Designing a nanobody against a non-heme iron oxygenase ferredoxin subunit

This site on the ferredoxin subunit of a non-heme iron oxygenase posed a mixed chemical problem. Hydrophobic side chains that needed covering lay among glutamates, histidines and exposed backbone groups, which are costly to take out of water unless they find new hydrogen-bond partners. All structures and binding outcomes here were computed, and none was measured.

Target sequence: MEPIAVAKVREIPPGHARVVVVAGRPVAVFNVDGTFYATDNTCLHRAGPIGEGFLEGDVITCPMHGWQYDVKSGQSFMNPAARLRTYRVLVEGDDVKIVP

Starting nanobody: QVKLEESGGGLVQAGGSLRLSCAASGRTISRANVGWFRQTPGKERELVAAILVEGGYTHYADSVKGRFTISRDNAKSTVYLQMNSLKPEDTAVYYCAAVLVDDGSNYWGPGTQVTVSS

Modelled complex:
Amino acid sequence: MEPIAVAKVREIPPGHARVVVVAGRPVAVFNVDGTFYATDNTCLHRAGPIGEGFLEGDVITCPMHGWQYDVKSGQSFMNPAARLRTYRVLVEGDDVKIVP
Amino acid sequence: QVKLEESGGGLVQAGGSLRLSCAASGRTISRANVGWFRQTPGKERELVAAILVEGGYTHYADSVKGRFTISRDNAKSTVYLQMNSLKPEDTAVYYCAAVLVDDGSNYWGPGTQVTVSS
Repeated sequence: MEPIAVAKVREIPPGHARVVVVAGRPVAVFNVDGTFYATDNTCLHRAGPIGEGFLEGDVITCPMHGWQYDVKSGQSFMNPAARLRTYRVLVEGDDVKIVP
Repeated sequence: QVKLEESGGGLVQAGGSLRLSCAASGRTISRANVGWFRQTPGKERELVAAILVEGGYTHYADSVKGRFTISRDNAKSTVYLQMNSLKPEDTAVYYCAAVLVDDGSNYWGPGTQVTVSS
């Protein structure tokens, strides 16, 4: 699948997250100290919007019920069997791109 | 662009009350999801309470439900956490966090210590 440009690097500064659309699906993009990560945006607890949550370091907290995930792996801290899908992120020039 | 500053922490006896304030300067936080987190040494921050832009939805951790109330005063660009019936287990550094819903900007305050003595 060809990478899809979803944002400019400057639009997502370190410590920030953004919800983008990738092939018709919502994806959360995170900037952790200059490195970008991406996961599905739908919280595995009750479908809360992950990318609208609170980011500290590499931990995202869903704003609805406080489930926490490692943004690099998608692993839930609340349920060992729960893992968000992750996406490969490329930075080419000033574009942040996601491989669907 | 947003600076968050918590106040209202301190030392209180068990059973007492405190009101934390999270004041924002710079951009308004009227369009922000705001959360109060707490952290004890060696643990990850836990979400204690949140107030969302959409529908004014509020959430509370089970450990504080019925004792803590989050509220928002948009005119003052301030969010509050009223903490009643405090327990020694509530002792932690409390942090305010805000996520602006329009662009995903994410901000944290420096935290305020709450200590509940028995």

Numbering runs sequentially along each chain and follows no antibody scheme. In the starting model, the binder's Phe37, Ala97, Val99 and Trp108 gathered around the target's Phe54, and its Arg45 formed a salt bridge with target Glu56. The binder's CDR2 loop met the target loop bearing Pro63, Met64 and His65. Every mutation below was in the binder, and each design was built on, and compared with, the best design so far.

1. The first design combined S105A and Y107S in CDR3, where Ser105 and Tyr107 had each only grazed target His16. What the pair produced was tighter predicted binding, and both mutations were carried forward. Ala105 settled against His16, Ser107 made no lasting contact, and the binder's Gly104 gained a backbone-to-backbone hydrogen bond with target Ala17. The loop probably lay closer along this target strand, though neither mutation could be credited alone.

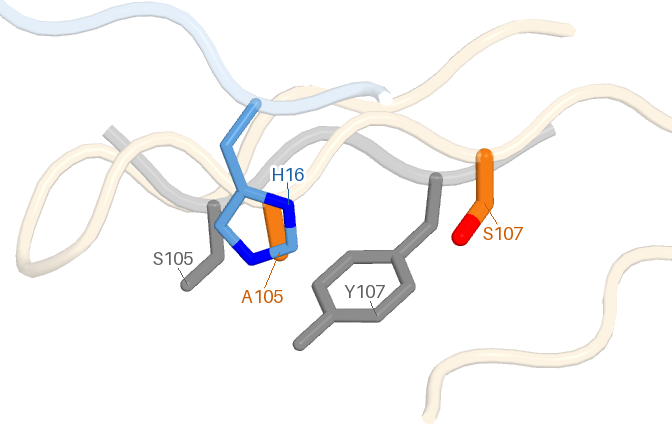
S105A and Y107S beside target His16, with old side chains in gray, new ones in orange and target residues in blue. Only one of the repeated predictions is pictured each time, with dashes for its possible hydrogen bonds; the text counts only contacts that most of the models share.

2. V34A changed a CDR1 valine that brushed target Phe54, and V99I changed a CDR3 valine that rested against it. As modeled, they appeared to impair binding and were dropped. Ala34 remained marginal, while Ile99 reached target Glu52 and Gly53 as well as Phe54. The wider contact did not explain the loss. Isoleucine may have covered polar groups without pairing them, or Ala34 may have supported the binder's fold less well.

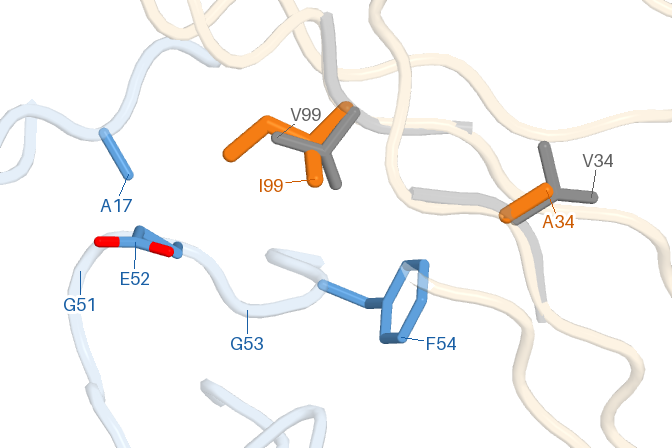
V99I and V34A with target Ala17 and Gly51 through Phe54.

3. G35E and G104R put charged side chains on two glycines: Gly35 in CDR1, just touching target Phe54, and Gly104, bonded to the backbone of target Ala17. Under these mutations, the predicted interface became far weaker, and the design was discarded. The model could not place the binder with confidence, leaving no contacts to interpret. Either site might have lacked room for a side chain.

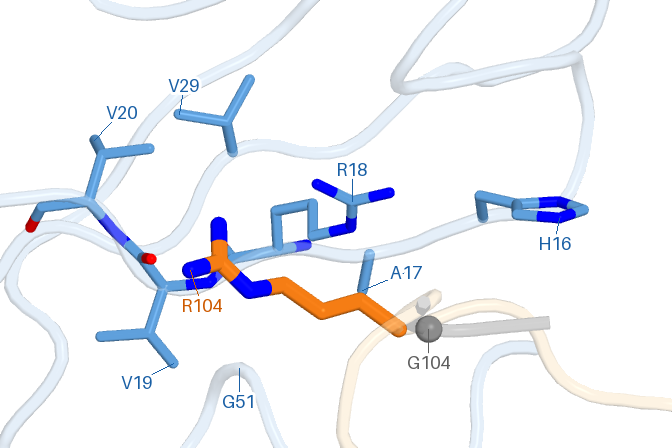
G104R laid onto the earlier design's pose, near target His16, Ala17 and Arg18.

4. G35P altered only the glycine at the edge of target Phe54. This design was flagged as probably far looser than the best design so far and was set aside. Again no reliable binding arrangement emerged, so a change at position 35 was enough by itself. Proline adds bulk and restricts the backbone, and either could have disturbed a closely fitted spot.

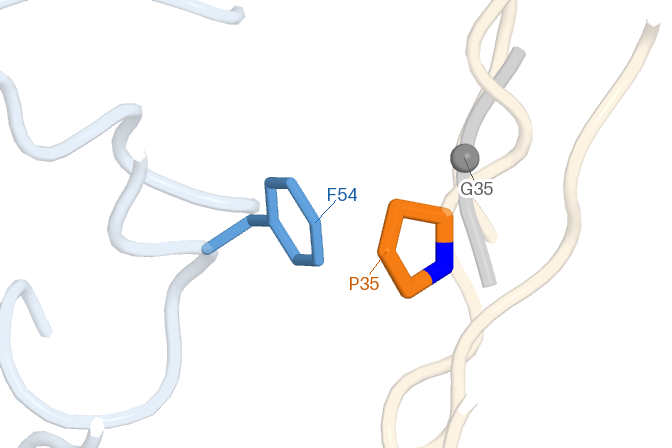
G35P next to target Phe54.

5. V99H replaced the CDR3 valine lying against target Phe54. The result was a large gain in predicted affinity, and this became the best design so far. His99 contacted target Ala17, Glu52, Gly53 and Phe54 and hydrogen-bonded to the Gly53 backbone, while the binder's Asn33 also came to rest on Phe54. Histidine probably suited this partly polar spot because its flat ring could both cover surface and pair with backbone, which valine and isoleucine side chains cannot do together.

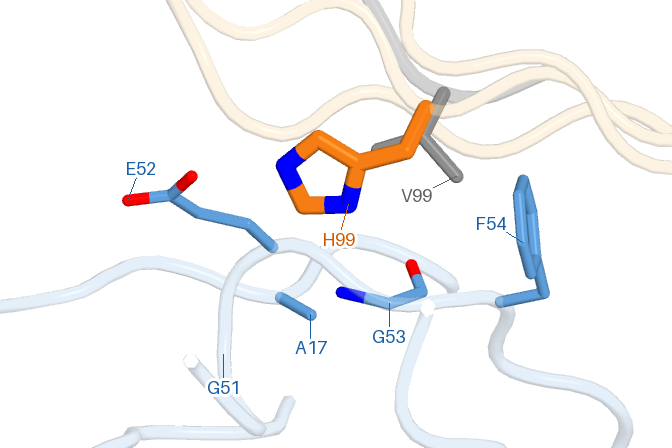
V99H among target Ala17, Gly51, Glu52, Gly53 and Phe54.

6. D103E and N106D both lay in CDR3. Asp103 had skimmed target Glu11, His16 and Arg18, while Asn106 by now lay against target Leu55 and bonded to its backbone. What these mutations produced was much weaker predicted binding, so neither was kept. Glu103 found no steady partner, and Asp106 made only glancing contacts. The binder's Ala105 left His16, although His99 gained a bond to the target Gly51 backbone. Aspartate lacks asparagine's side-chain hydrogen-bond donor, a plausible reason for losing Leu55.

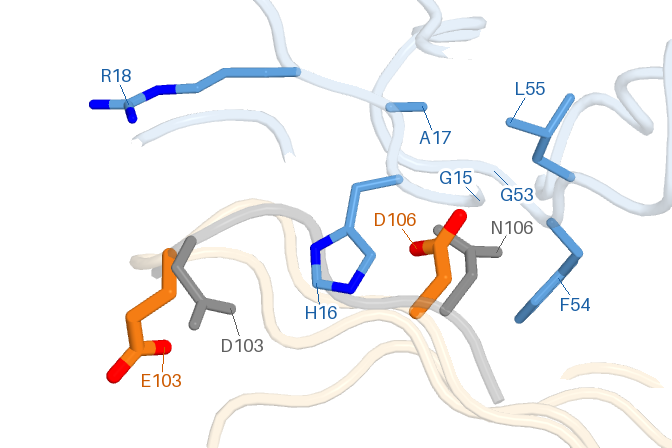
N106D and D103E near target His16, Arg18, Phe54 and Leu55.

7. D103E returned with N106H, again changing the loosely engaged aspartate and the asparagine bonded to target Leu55. In the model, the pair appeared to impair binding severely and was rejected. Glu103 only grazed target Arg18. His106 kept the Leu55 bond and added target His16 and Phe54, but the binder's His99 slid off target Gly53 and Phe54 toward new backbone partners, and its Glu44 left target Phe77. The larger ring may have displaced His99, though D103E, shared with the previous design, could have contributed to both losses.

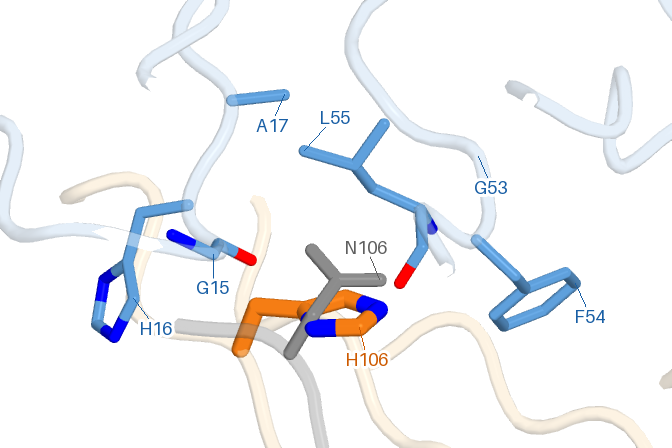
N106H near target His16, Phe54 and Leu55.

8. A50S and Y57F were made in CDR2. Ala50 had brushed target Pro63, while Tyr57 lay against target Met64 and hydrogen-bonded to its backbone and to target His65. Under this pair, the predicted interface became neither stronger nor weaker, and the best design so far stood. Ser50 gained a bond to the Pro63 backbone, and Phe57 stayed on Met64 without tyrosine's bonds. The changes may have offset each other, or both may have mattered little.

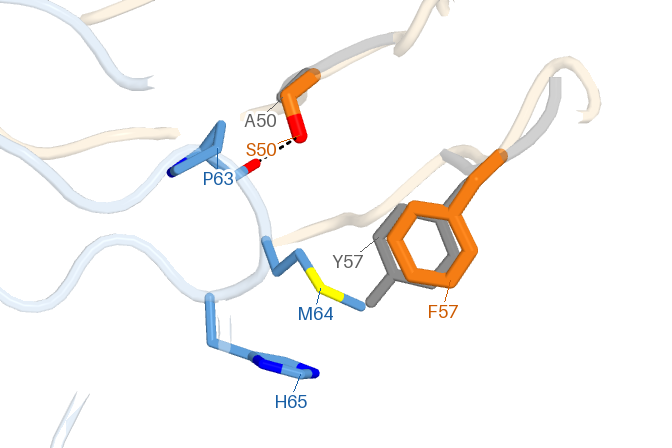
Y57F and A50S beside target Pro63, Met64 and His65.

9. H59R and H99S exchanged two histidines. His59 in CDR2 had contacted target Met64 and His65 and bonded to the Met64 backbone, and His99 had spanned target Ala17 and Glu52 through Phe54. The design was flagged as probably much looser and was abandoned. Arg59 retained only its packing against Met64, and the binder's Leu52 and Tyr57 lost contacts with the same target loop. Ser99 kept the Gly53 bond and touched Phe54 but covered less surface. Both patches seemed to suffer, so the cause could not be assigned to one.

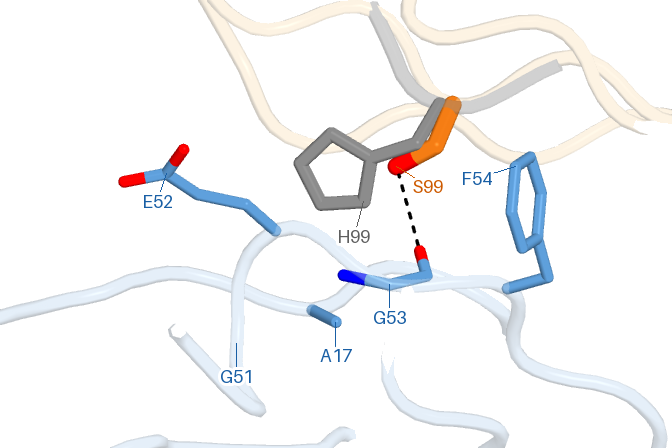
H99S with target Ala17 and Gly51 through Phe54.

10. Y57H replaced the tyrosine engaging target Met64 and His65, and G104L replaced the glycine paired with target Ala17. The outcome was a large loss of predicted affinity, and both were discarded. His57 held no steady contact, perhaps being too small and polar for Met64. Leu104 leaned on target Arg18 without the Ala17 bond. The binder's Asn106 gained target His16, but its His99 lost Ala17 and Gly53 and its Glu44 lost target Phe77, suggesting a broader shift.

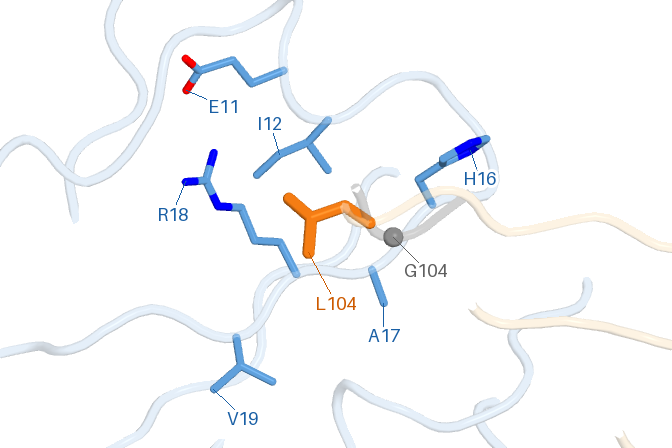
G104L near target His16, Ala17 and Arg18.

11. Y57F alone removed the hydroxyl from the tyrosine that bonded to target Met64 and His65. What it produced was essentially unaltered predicted binding, and Tyr57 was retained. Phe57 still lay against Met64, with the hydrogen bonds gone. The hydrophobic ring was therefore probably the useful part, with the hydroxyl's bonds only repaying the cost of leaving water. By comparison with design 8, A50S had also added little.

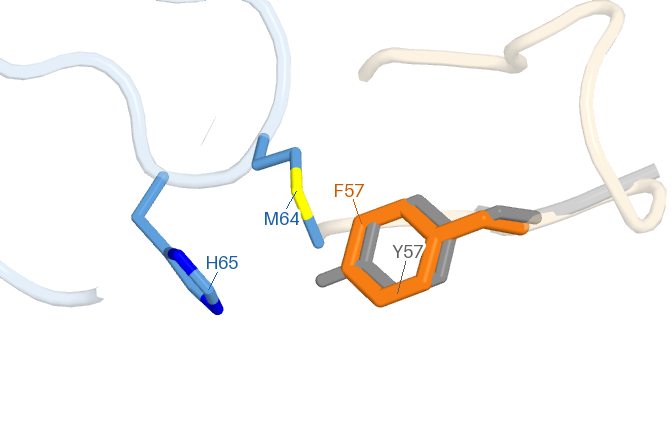
Y57F beside target Met64 and His65.

12. H59Y changed the histidine that contacted target Met64 and His65 and bonded to the Met64 backbone. As modeled, it appeared to leave binding about the same and was not adopted. Tyr59 covered both residues and bonded to the His65 backbone instead. Either ring, with a polar group to meet the backbone, seemed adequate here.

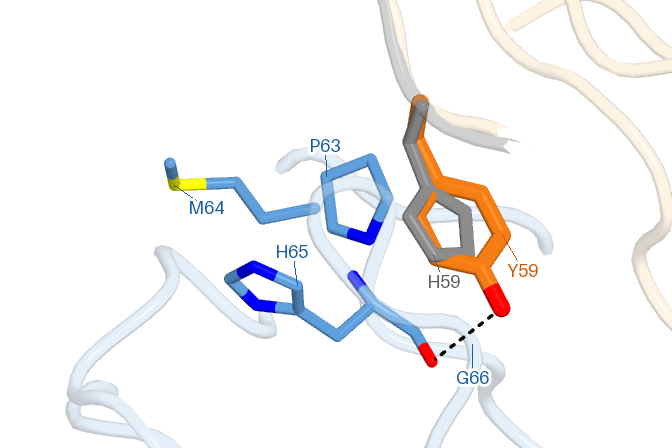
H59Y beside target Pro63 through Gly66.

13. Y57K and A105D introduced charges in place of the tyrosine on target Met64 and the alanine on target His16. Under these mutations, the predicted interface became much weaker, and neither was carried forward. Lys57 made no lasting contact, whereas Asp105 stayed against His16 and hydrogen-bonded to it. The binder's His99 gained a bond to the target Gly51 backbone, and its Glu44 lost target Phe77. Uncovering Met64 was a plausible cost, as with His57, but Asp105 was not tested separately.

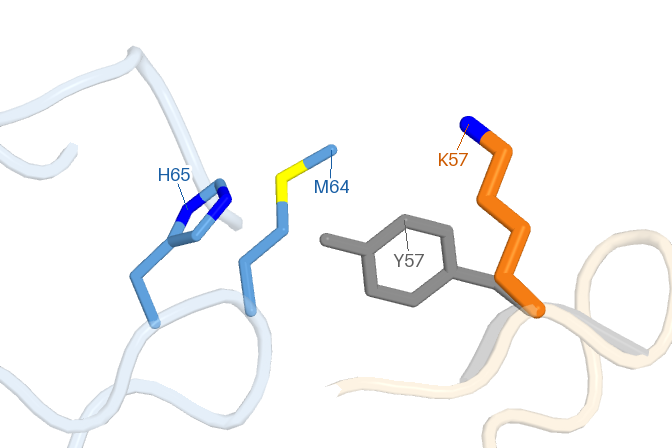
Y57K beside target Met64 and His65.

14. V34L enlarged the valine that grazed target Phe54, and L52Y enlarged the CDR2 leucine resting on target Pro63. Flagged as probably far looser than the best design so far, this design was dropped. Leu34 stayed peripheral, while the binder's Tyr52 contacted target Pro49, Pro63 and Met64 and hydrogen-bonded to target Glu52. These added contacts did not account for the result. Position 34 may have needed valine's shape within the binder, although neither replacement was tested alone.

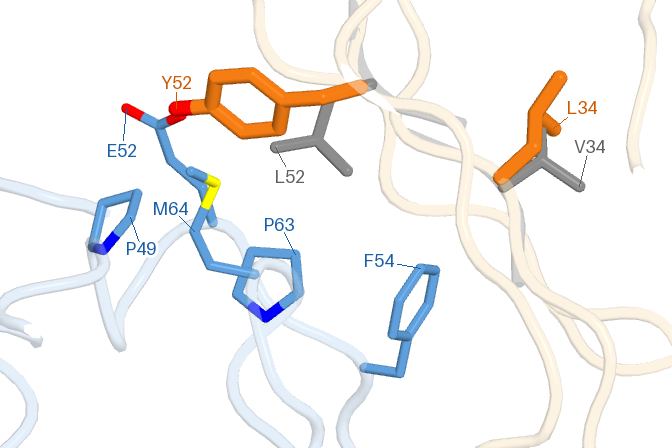
L52Y and V34L with target Pro49, Glu52, Phe54, Pro63 and Met64.

15. G35F and G104N revisited the glycine bordering target Phe54 and the glycine bonded to target Ala17. The pair brought a steep loss of predicted affinity and was rejected. No dependable model of the complex emerged. Since G35P alone had done the same, position 35 was the likelier cause, and the effect of Asn104 remained unknown.

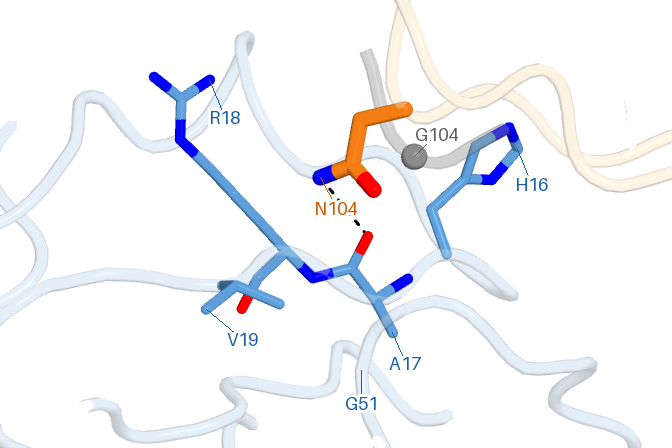
G104N near target His16, Ala17 and Arg18.

16. H99Y and D103W placed large aromatic rings in CDR3, where His99 had bonded to target Gly53 and covered Phe54, and Asp103 had skimmed target Glu11, His16 and Arg18. What they produced was far weaker predicted binding, so both were discarded. Tyr99 lay against target Gly51 and Glu52, giving up Ala17, Gly53 and Phe54, and Trp103 merely brushed Arg18. Tyrosine was possibly too long for the space histidine filled, though Trp103 may have shared the cost.

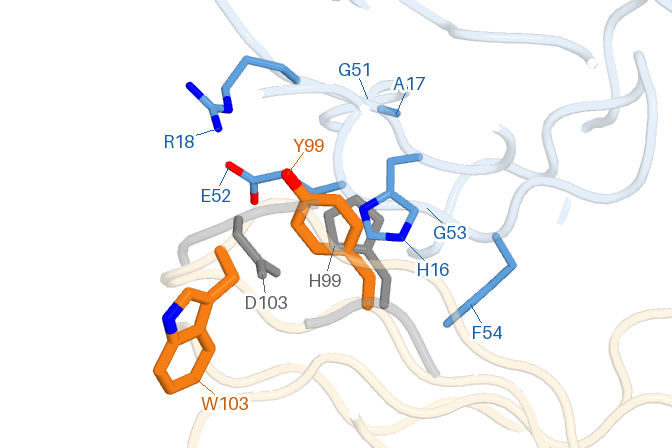
H99Y and D103W with target His16 through Arg18 and Gly51 through Phe54.

17. A50L and A98H enlarged two alanines, the first in CDR2 just touching target Pro63 and the second in CDR3 just touching target Phe54. In the model, they appeared to impair binding greatly and were set aside. Leu50 pressed against Pro63 and Met64, while His98 gained nothing. The binder's His59 lost its bond to the Met64 backbone, and its Glu44 lost target Phe77. Extra bulk at either site may have pushed the surfaces out of register.

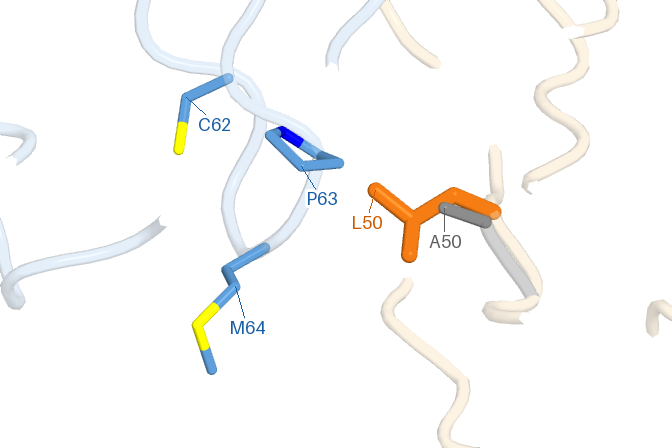
A50L beside target Cys62, Pro63 and Met64.

18. G35Y put a tyrosine alone on the glycine bordering target Phe54. Under this mutation, the predicted interface became far weaker, and the design was not kept. As with glutamate, proline and phenylalanine here, the binder could not be positioned reliably. The simplest inference was that the close approach to Phe54 left no room for these side chains.

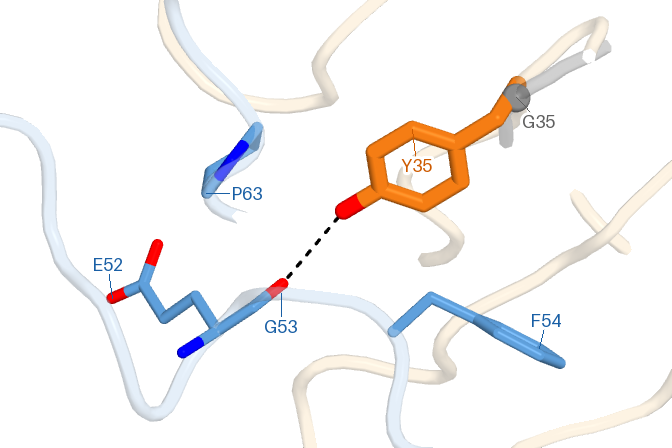
G35Y near target Glu52, Gly53, Phe54 and Pro63.

The best design overall was design 5, carrying V99H, S105A and Y107S. Its interface was modeled with confidence, and it was predicted to bind far better than the starting nanobody.

Final nanobody: QVKLEESGGGLVQAGGSLRLSCAASGRTISRANVGWFRQTPGKERELVAAILVEGGYTHYADSVKGRFTISRDNAKSTVYLQMNSLKPEDTAVYYCAAHLVDDGANSWGPGTQVTVSS

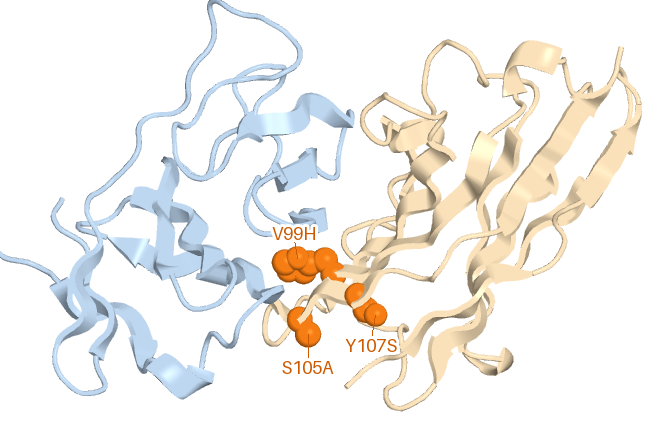
The final complex, with the target in pale blue, the binder in pale orange and the side chains changed by V99H, S105A and Y107S as orange spheres.

Taken together, the predictions favored a close enclosure of target Phe54 by the binder's Asn33, Phe37, Ala97, His99 and Trp108, with glycine left at position 35. The clearest gain came from histidine at 99, a compact ring that also bonded to the target Gly53 backbone. Along the target's His16 and Ala17 they favored small binder residues, Gly104 and Ala105, in combination with Ser107, and they favored keeping Asn106 against target Leu55. The binder's Arg45 salt bridge to target Glu56 persisted but was never tested.

At the target's Met64 and His65, the predictions accepted tyrosine or phenylalanine at binder position 57 and histidine or tyrosine at 59. They argued against bulky side chains or proline at 35. Less certainly, because the mutations came in pairs, they disfavored histidine or lysine at 57, arginine at 59, added bulk at 50, 52, 98 or 104, and changes at 34, 103 or 106. New contacts were a poor guide to predicted affinity, especially when existing ones around target Phe54 or Met64 were lost.